# Shaping a nanobody against a KTSC domain

The target is a KTSC domain-containing protein from Sphingomonadales, and the sequence used may be just one domain of it. The binder is a 125-residue nanobody. Both chains are numbered sequentially, without an antibody numbering scheme.

Target sequence: MPQAGLTMLGENFVSSAIASGRYHLASCRMSLMFTSGRSFDFCHVPLRIWEGLCAAPSKGRYYNQFIRDKFNCR

Starting nanobody: DVQLVESGGGLVNPGGSLRLSCAASGRTFSSLTIGWFRQAPGKEREFVVAISGRGSTADAVSLEGRFTISRDNAKNTVYLQINSLRPEDTAVYYCASVERKRIQLVYTEGSFDYWGQGTLVTVSS

A model of the two together, with the target as the first chain:
Amino acid sequence: MPQAGLTMLGENFVSSAIASGRYHLASCRMSLMFTSGRSFDFCHVPLRIWEGLCAAPSKGRYYNQFIRDKFNCR
Amino acid sequence: DVQLVESGGGLVNPGGSLRLSCAASGRTFSSLTIGWFRQAPGKEREFVVAISGRGSTADAVSLEGRFTISRDNAKNTVYLQINSLRPEDTAVYYCASVERKRIQLVYTEGSFDYWGQGTLVTVSS
């Protein structure tokens, strides 16, 4: 009865770069909305990357170091 | 003990929107995770969405993001915004609470300690 795959996680960030994010554990997909208003999708994102983003003091720096160009859906 | 009172239920047309409220008392509101469940006639109570004391959320994927939770710590109240209502959303909606700061990956009825009495939402067909 693992129900984690039926749940979407969400976070509204206090950040100058990233406004919010959503993460679907079962598919390892993440969507980030930037403060510019643009949204980007990421694939094969381990849960630890999502959790790190949520905990990071600087969401923009974390993104550039651990997410940018690393989880393309192509 | 925590006391929870839901309000805002009623009859709505398909495609409409409704906002439910869950007022909490009896413990420090910021330490509570508040969740919403619903129970349609003849069905088991099912998880809808939760918000942690820190403001992180979890929602059921099957509801396609139509259910948005928010909290107002100054009013000790959690809101559930329901958009694009469908007849299958007809149910009694319950809020529930547990003293926990971090969002969980899985929520069941057993995850929560205190429950409200429920508010009925009816979506006309």

The site on the target takes in a loop from Pro2 to Leu6, a strand from Thr7 to Asn12, strand residues Arg22 and His24, loop residue Leu25, and helical Trp50 and Cys54.

Every structure and outcome here comes from computation, and none from measurement. Each trial makes one swap in the reference, the best design so far. The starting nanobody is the first reference, and its placement on the target is uncertain.

## The CDR2 and CDR3 loops

Trial 1 makes Val106Met in the binder's CDR3, and the design ranks about level with the reference. Methionine is longer and more flexible than valine, but neither version docks convincingly, so the reference stays.

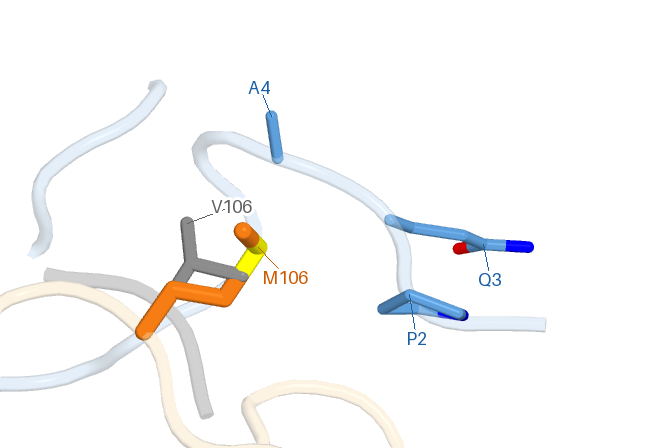
Val106Met near target Pro2, Gln3 and Ala4, with the old side chain gray, the new one orange and target residues blue. These views use one predicted model apiece and draw its polar contacts as dashes; the text follows the consensus of the predictions, so the two can differ.

In trial 2, Ser56Asp in CDR2 is predicted to bind worse and is dropped. It puts a negative charge in place of a small hydroxyl, though without a reliable pose no contact explains the loss.

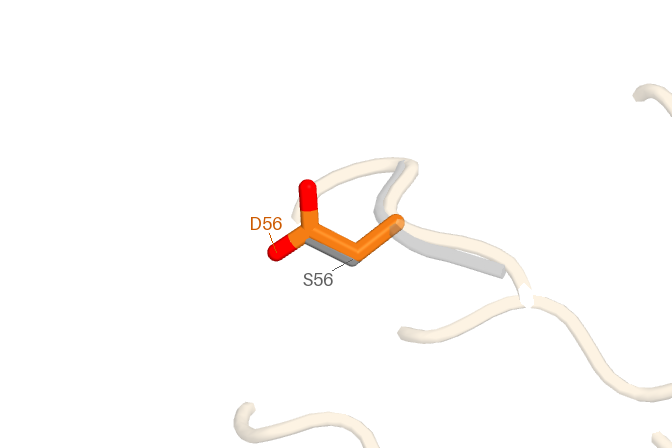
Ser56Asp, with the old binder laid onto the new pose and no target residue close enough to draw.

Trial 3, Leu105Ile in CDR3, leaves the ranking essentially unchanged. Moving the branch of this hydrophobic side chain does not settle the binder's position, and leucine stays.

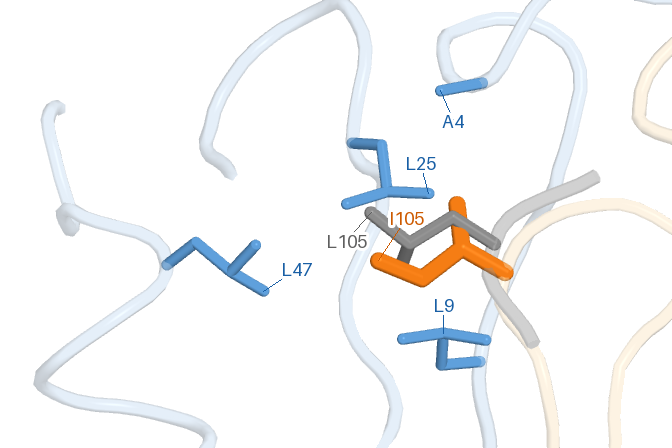
Leu105Ile with target Ala4, Leu9, Leu25 and Leu47.

Ala58Val, in trial 4, is computed to be unfavorable. Valine adds bulk next to the CDR2 backbone, but the docking is too uncertain to show whether that is the cause. Alanine is retained.

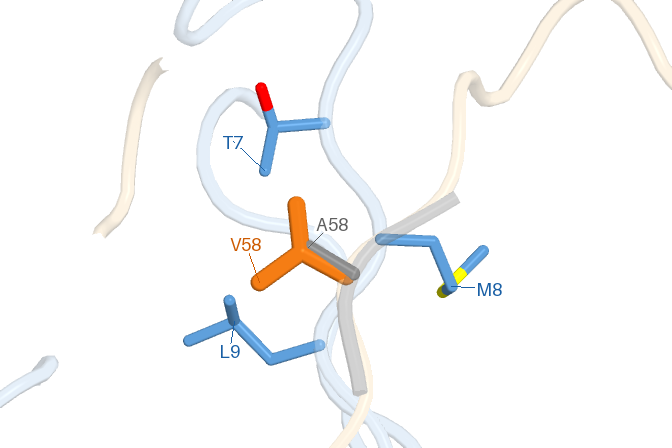
Ala58Val beside target Thr7, Met8 and Leu9.

Trial 5 brings Thr57Asn to CDR2, and it ranks lower. A polar amide replaces the branched alcohol, with no trustworthy contacts for either, and the swap is discarded.

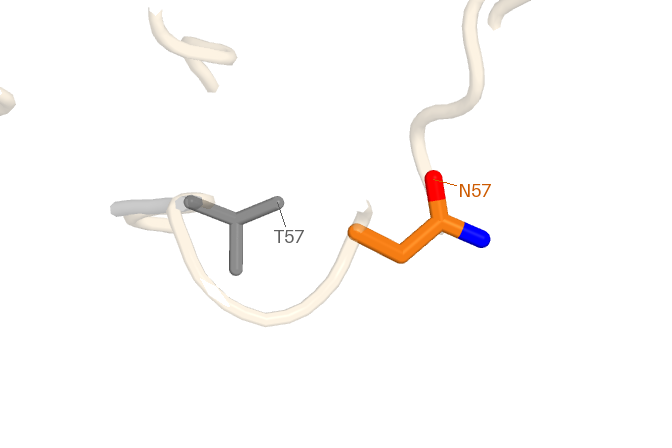
Thr57Asn, with the old binder superposed on the new pose and no target residue within drawing range.

With Asp59Tyr in trial 6, predicted binding is about the same. Trading a CDR2 charge for an aromatic ring leaves the pose unresolved, and aspartate remains.

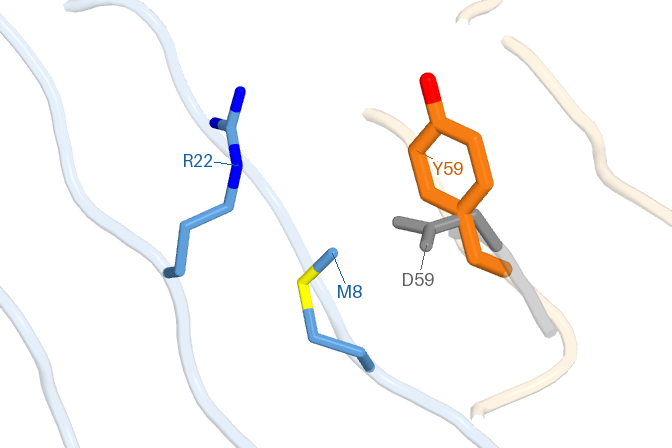
Asp59Tyr with target Met8 and Arg22.

Trial 7, Gln104Arg in CDR3, is computed to be roughly neutral. The added positive charge has no identifiable partner in this uncertain complex and is not carried forward.

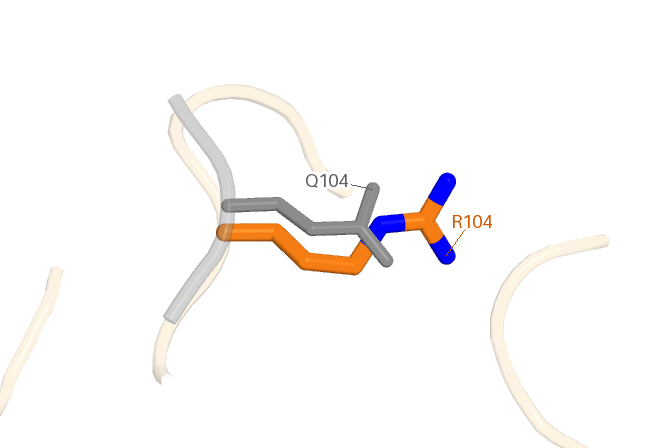
Gln104Arg, with no target residue near enough to show.

In trial 8, Thr57Leu is expected to reduce affinity. A larger aliphatic side chain does not define the binder's placement, so the cause is unclear. Threonine stays.

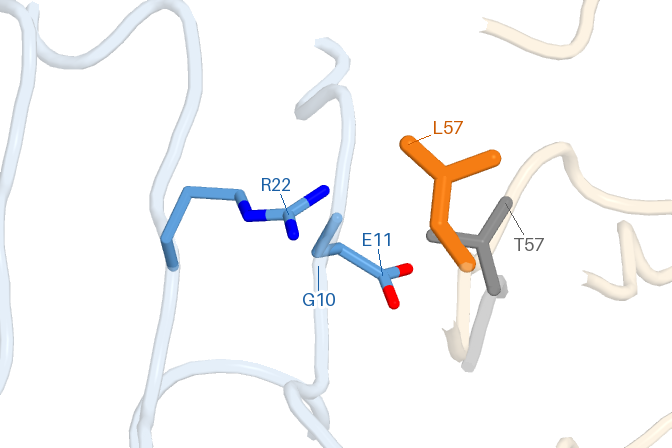
Thr57Leu near target Gly10, Glu11 and Arg22.

Ser56Arg, in trial 9, ranks about the same as the reference. Serine has no dependable contacts, whereas arginine lies against target Glu11 and forms a salt bridge with it. A plausible charge pair need not improve a design, and this one is not adopted.

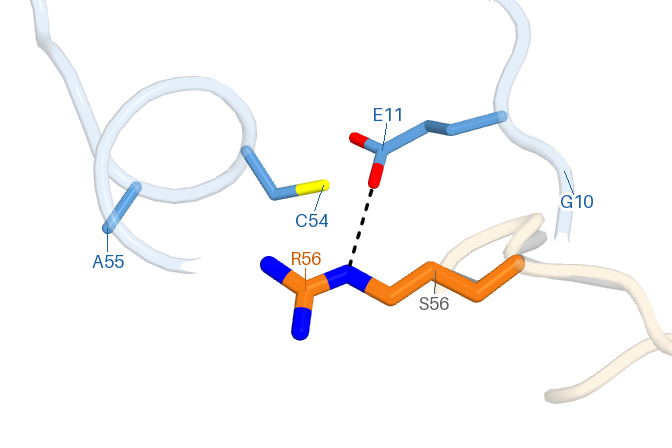
Ser56Arg with target Gly10, Glu11, Cys54 and Ala55.

Trial 10 makes Gln104Ile, with little change in predicted binding. Like arginine, the hydrophobic side chain leaves the docking in doubt, and glutamine is kept.

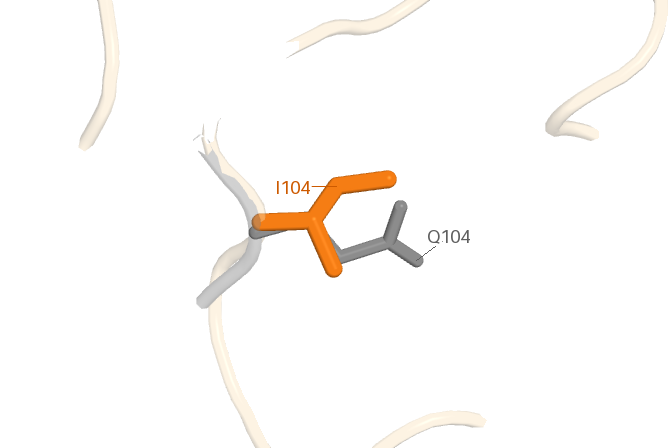
Gln104Ile, with no target residue close enough to appear.

## The middle of CDR2

In trial 11, Thr57Val is predicted to bind more weakly and is set aside. Valine keeps threonine's shape but has a methyl in place of the hydroxyl. No reliable pose shows what that costs.

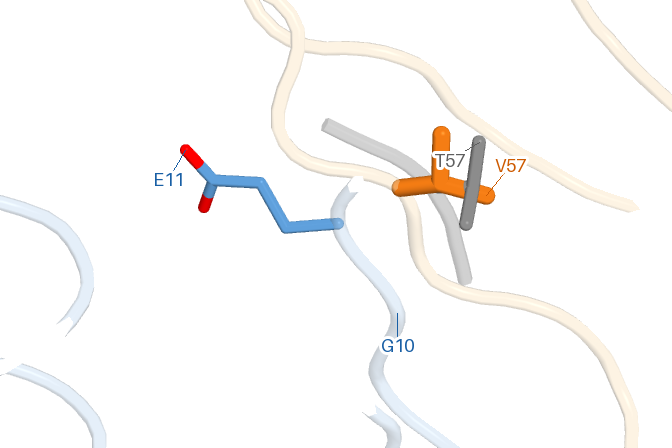
Thr57Val beside target Gly10 and Glu11.

Trial 12, Thr57Tyr, ranks higher and becomes the reference. Where threonine has no settled position, Tyr57 rests against target Gly10 and Arg22, and its backbone hydrogen-bonds to that of Gly10. Glycine has no side chain, so it leaves a flat patch of strand that a ring can cover. This may be why tyrosine helps where asparagine, leucine and valine do not.

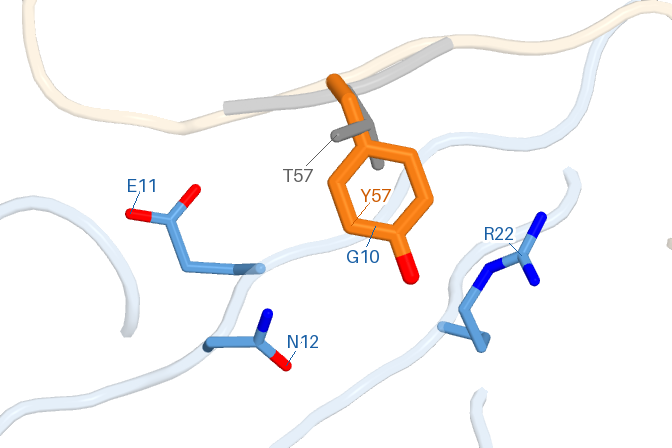
Thr57Tyr with target Gly10, Glu11, Asn12 and Arg22.

Asp59Leu, in trial 13, is expected to enhance affinity and is carried forward. Asp59 forms a salt bridge with target Arg22 and a main-chain hydrogen bond with target Met8. Leucine gives up the bridge, keeps the hydrogen bond and adds nonpolar contact with Met8.

Other binder residues adjust too. Tyr57 exchanges its contact with Arg22 for one with Met8, while framework Glu64 meets Met8 and hydrogen-bonds to target His24. Enclosing the methionine, together with the new hydrogen bond, probably outweighs the lost charge pair.

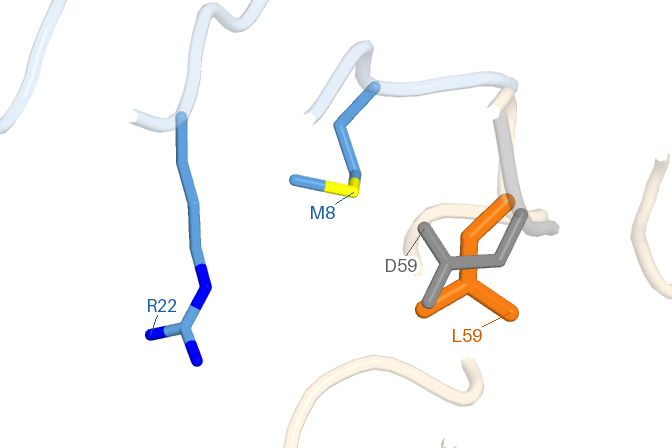
Asp59Leu beside target Met8 and Arg22.

In trial 14, Tyr57Ile is predicted to bind worse. Isoleucine preserves the backbone bond and the contact with target Gly10 but no longer reaches Met8. Binder Val106 gains a contact with target Pro2, evidently too little to compensate. Tyrosine stays, its broad ring apparently better able to span both strand residues.

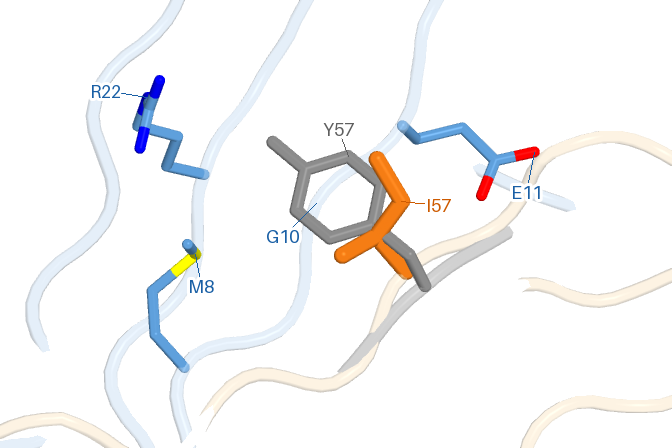
Tyr57Ile with target Met8, Gly10, Glu11 and Arg22.

Trial 15 makes Leu59Tyr, which ranks far lower and is rejected. Leucine holds target Met8 through both backbone and side chain, but with tyrosine the whole pose becomes uncertain. The rigid ring may fit poorly beside Met8. The same residue makes little difference in trial 6, perhaps because that reference has no settled interface to disturb.

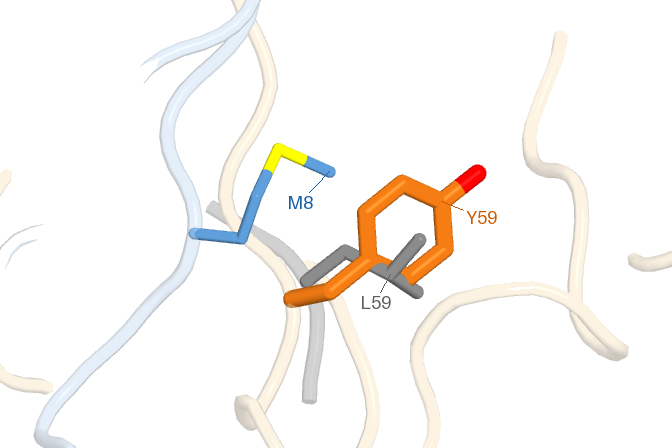
Leu59Tyr next to target Met8.

## The front of CDR2, and CDR3

Ser56Tyr, in trial 16, is predicted to bind more tightly and gives a new reference. In the current pose, serine only hydrogen-bonds to target Glu11. Tyrosine loses that bond but lies against Leu9, Gly10 and Glu11 on the strand and reaches helical Trp50 and Cys54, with a hydrogen bond to Trp50.

A ring with a polar tip seems well suited to this space between strand and helix. Neither aspartate nor arginine offers that shape, although both are tested on the starting design, so the comparison is indirect.

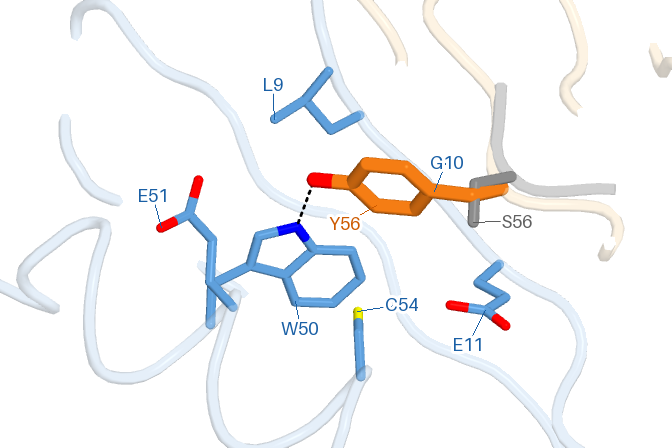
Ser56Tyr among target Leu9, Gly10, Glu11, Trp50, Glu51 and Cys54.

In trial 17, Arg54Leu in CDR2 is expected to reduce affinity sharply. Arg54 forms a salt bridge with target Glu11, whereas leucine makes no lasting contact with the target. Binder Tyr56 also loses its contacts with Leu9 and Trp50, hydrogen bond included. The charge pair probably helps hold the loop where Tyr56 can seat, and arginine is retained.

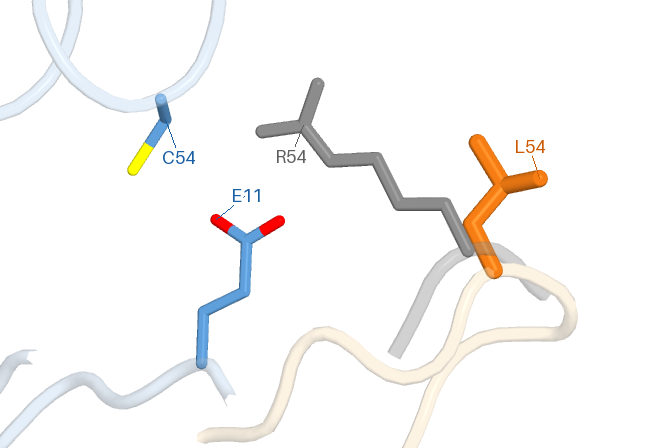
Arg54Leu with target Glu11 and Cys54.

Trial 18, Val106Trp, ranks about even with the reference. Valine touches target Pro2 and Ala4, while tryptophan touches Pro2 and Gln3, and neighboring binder Leu105 loses contact with target Leu9. The larger side chain appears to trade contacts without net benefit, so valine stays.

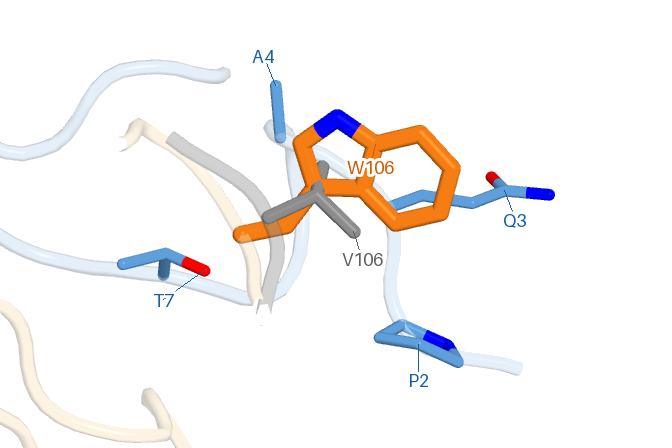
Val106Trp near target Pro2, Gln3, Ala4 and Thr7.

## The whole interface

The best design is the one from trial 16, carrying Thr57Tyr, Asp59Leu and Ser56Tyr. It ranks far higher than the starting nanobody, and its interface is predicted with confidence.

Final nanobody: DVQLVESGGGLVNPGGSLRLSCAASGRTFSSLTIGWFRQAPGKEREFVVAISGRGYYALAVSLEGRFTISRDNAKNTVYLQINSLRPEDTAVYYCASVERKRIQLVYTEGSFDYWGQGTLVTVSS

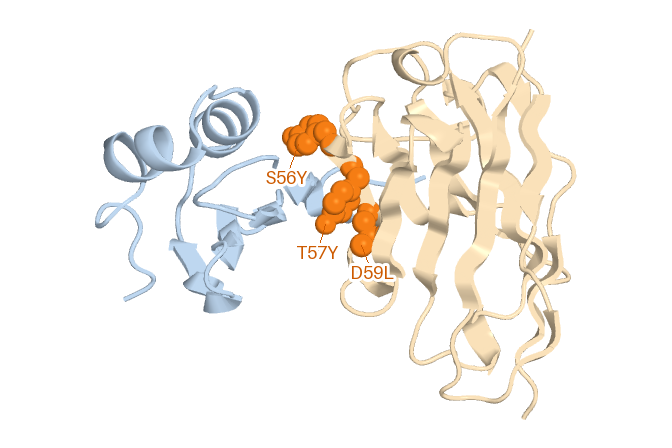
The final complex, with the target pale blue, the binder pale orange and side chains that differ from the start as orange spheres.

The predictions favor a binder that runs along the target's strand and pairs with its backbone. Binder Tyr57 bonds this way to Gly10, Leu59 to Met8, and framework Val61 to Leu6 just before the strand. Framework Glu64 adds a salt bridge to target Arg22 and a hydrogen bond to His24. From CDR3, Leu105 makes a backbone hydrogen bond to target Thr7 and contacts Leu9 and Leu25, while Val106 covers Pro2 and Ala4. Val61 and Glu64 are never varied, so their importance is inferred from contacts alone.

In CDR2, the predictions favor a positive side chain at 54 to pair with target Glu11, tyrosine at 56 to bridge strand and helix, tyrosine at 57 to cover Met8 through Glu11, and leucine at 59 against Met8. They disfavor losing the charge at 54, aliphatic residues or asparagine at 57, and tyrosine in place of Leu59. Aspartate at 56 and valine at 58 also rank lower, though only in poorly defined complexes. None of the swaps tried at CDR3 positions 104 to 106 brings a predicted gain.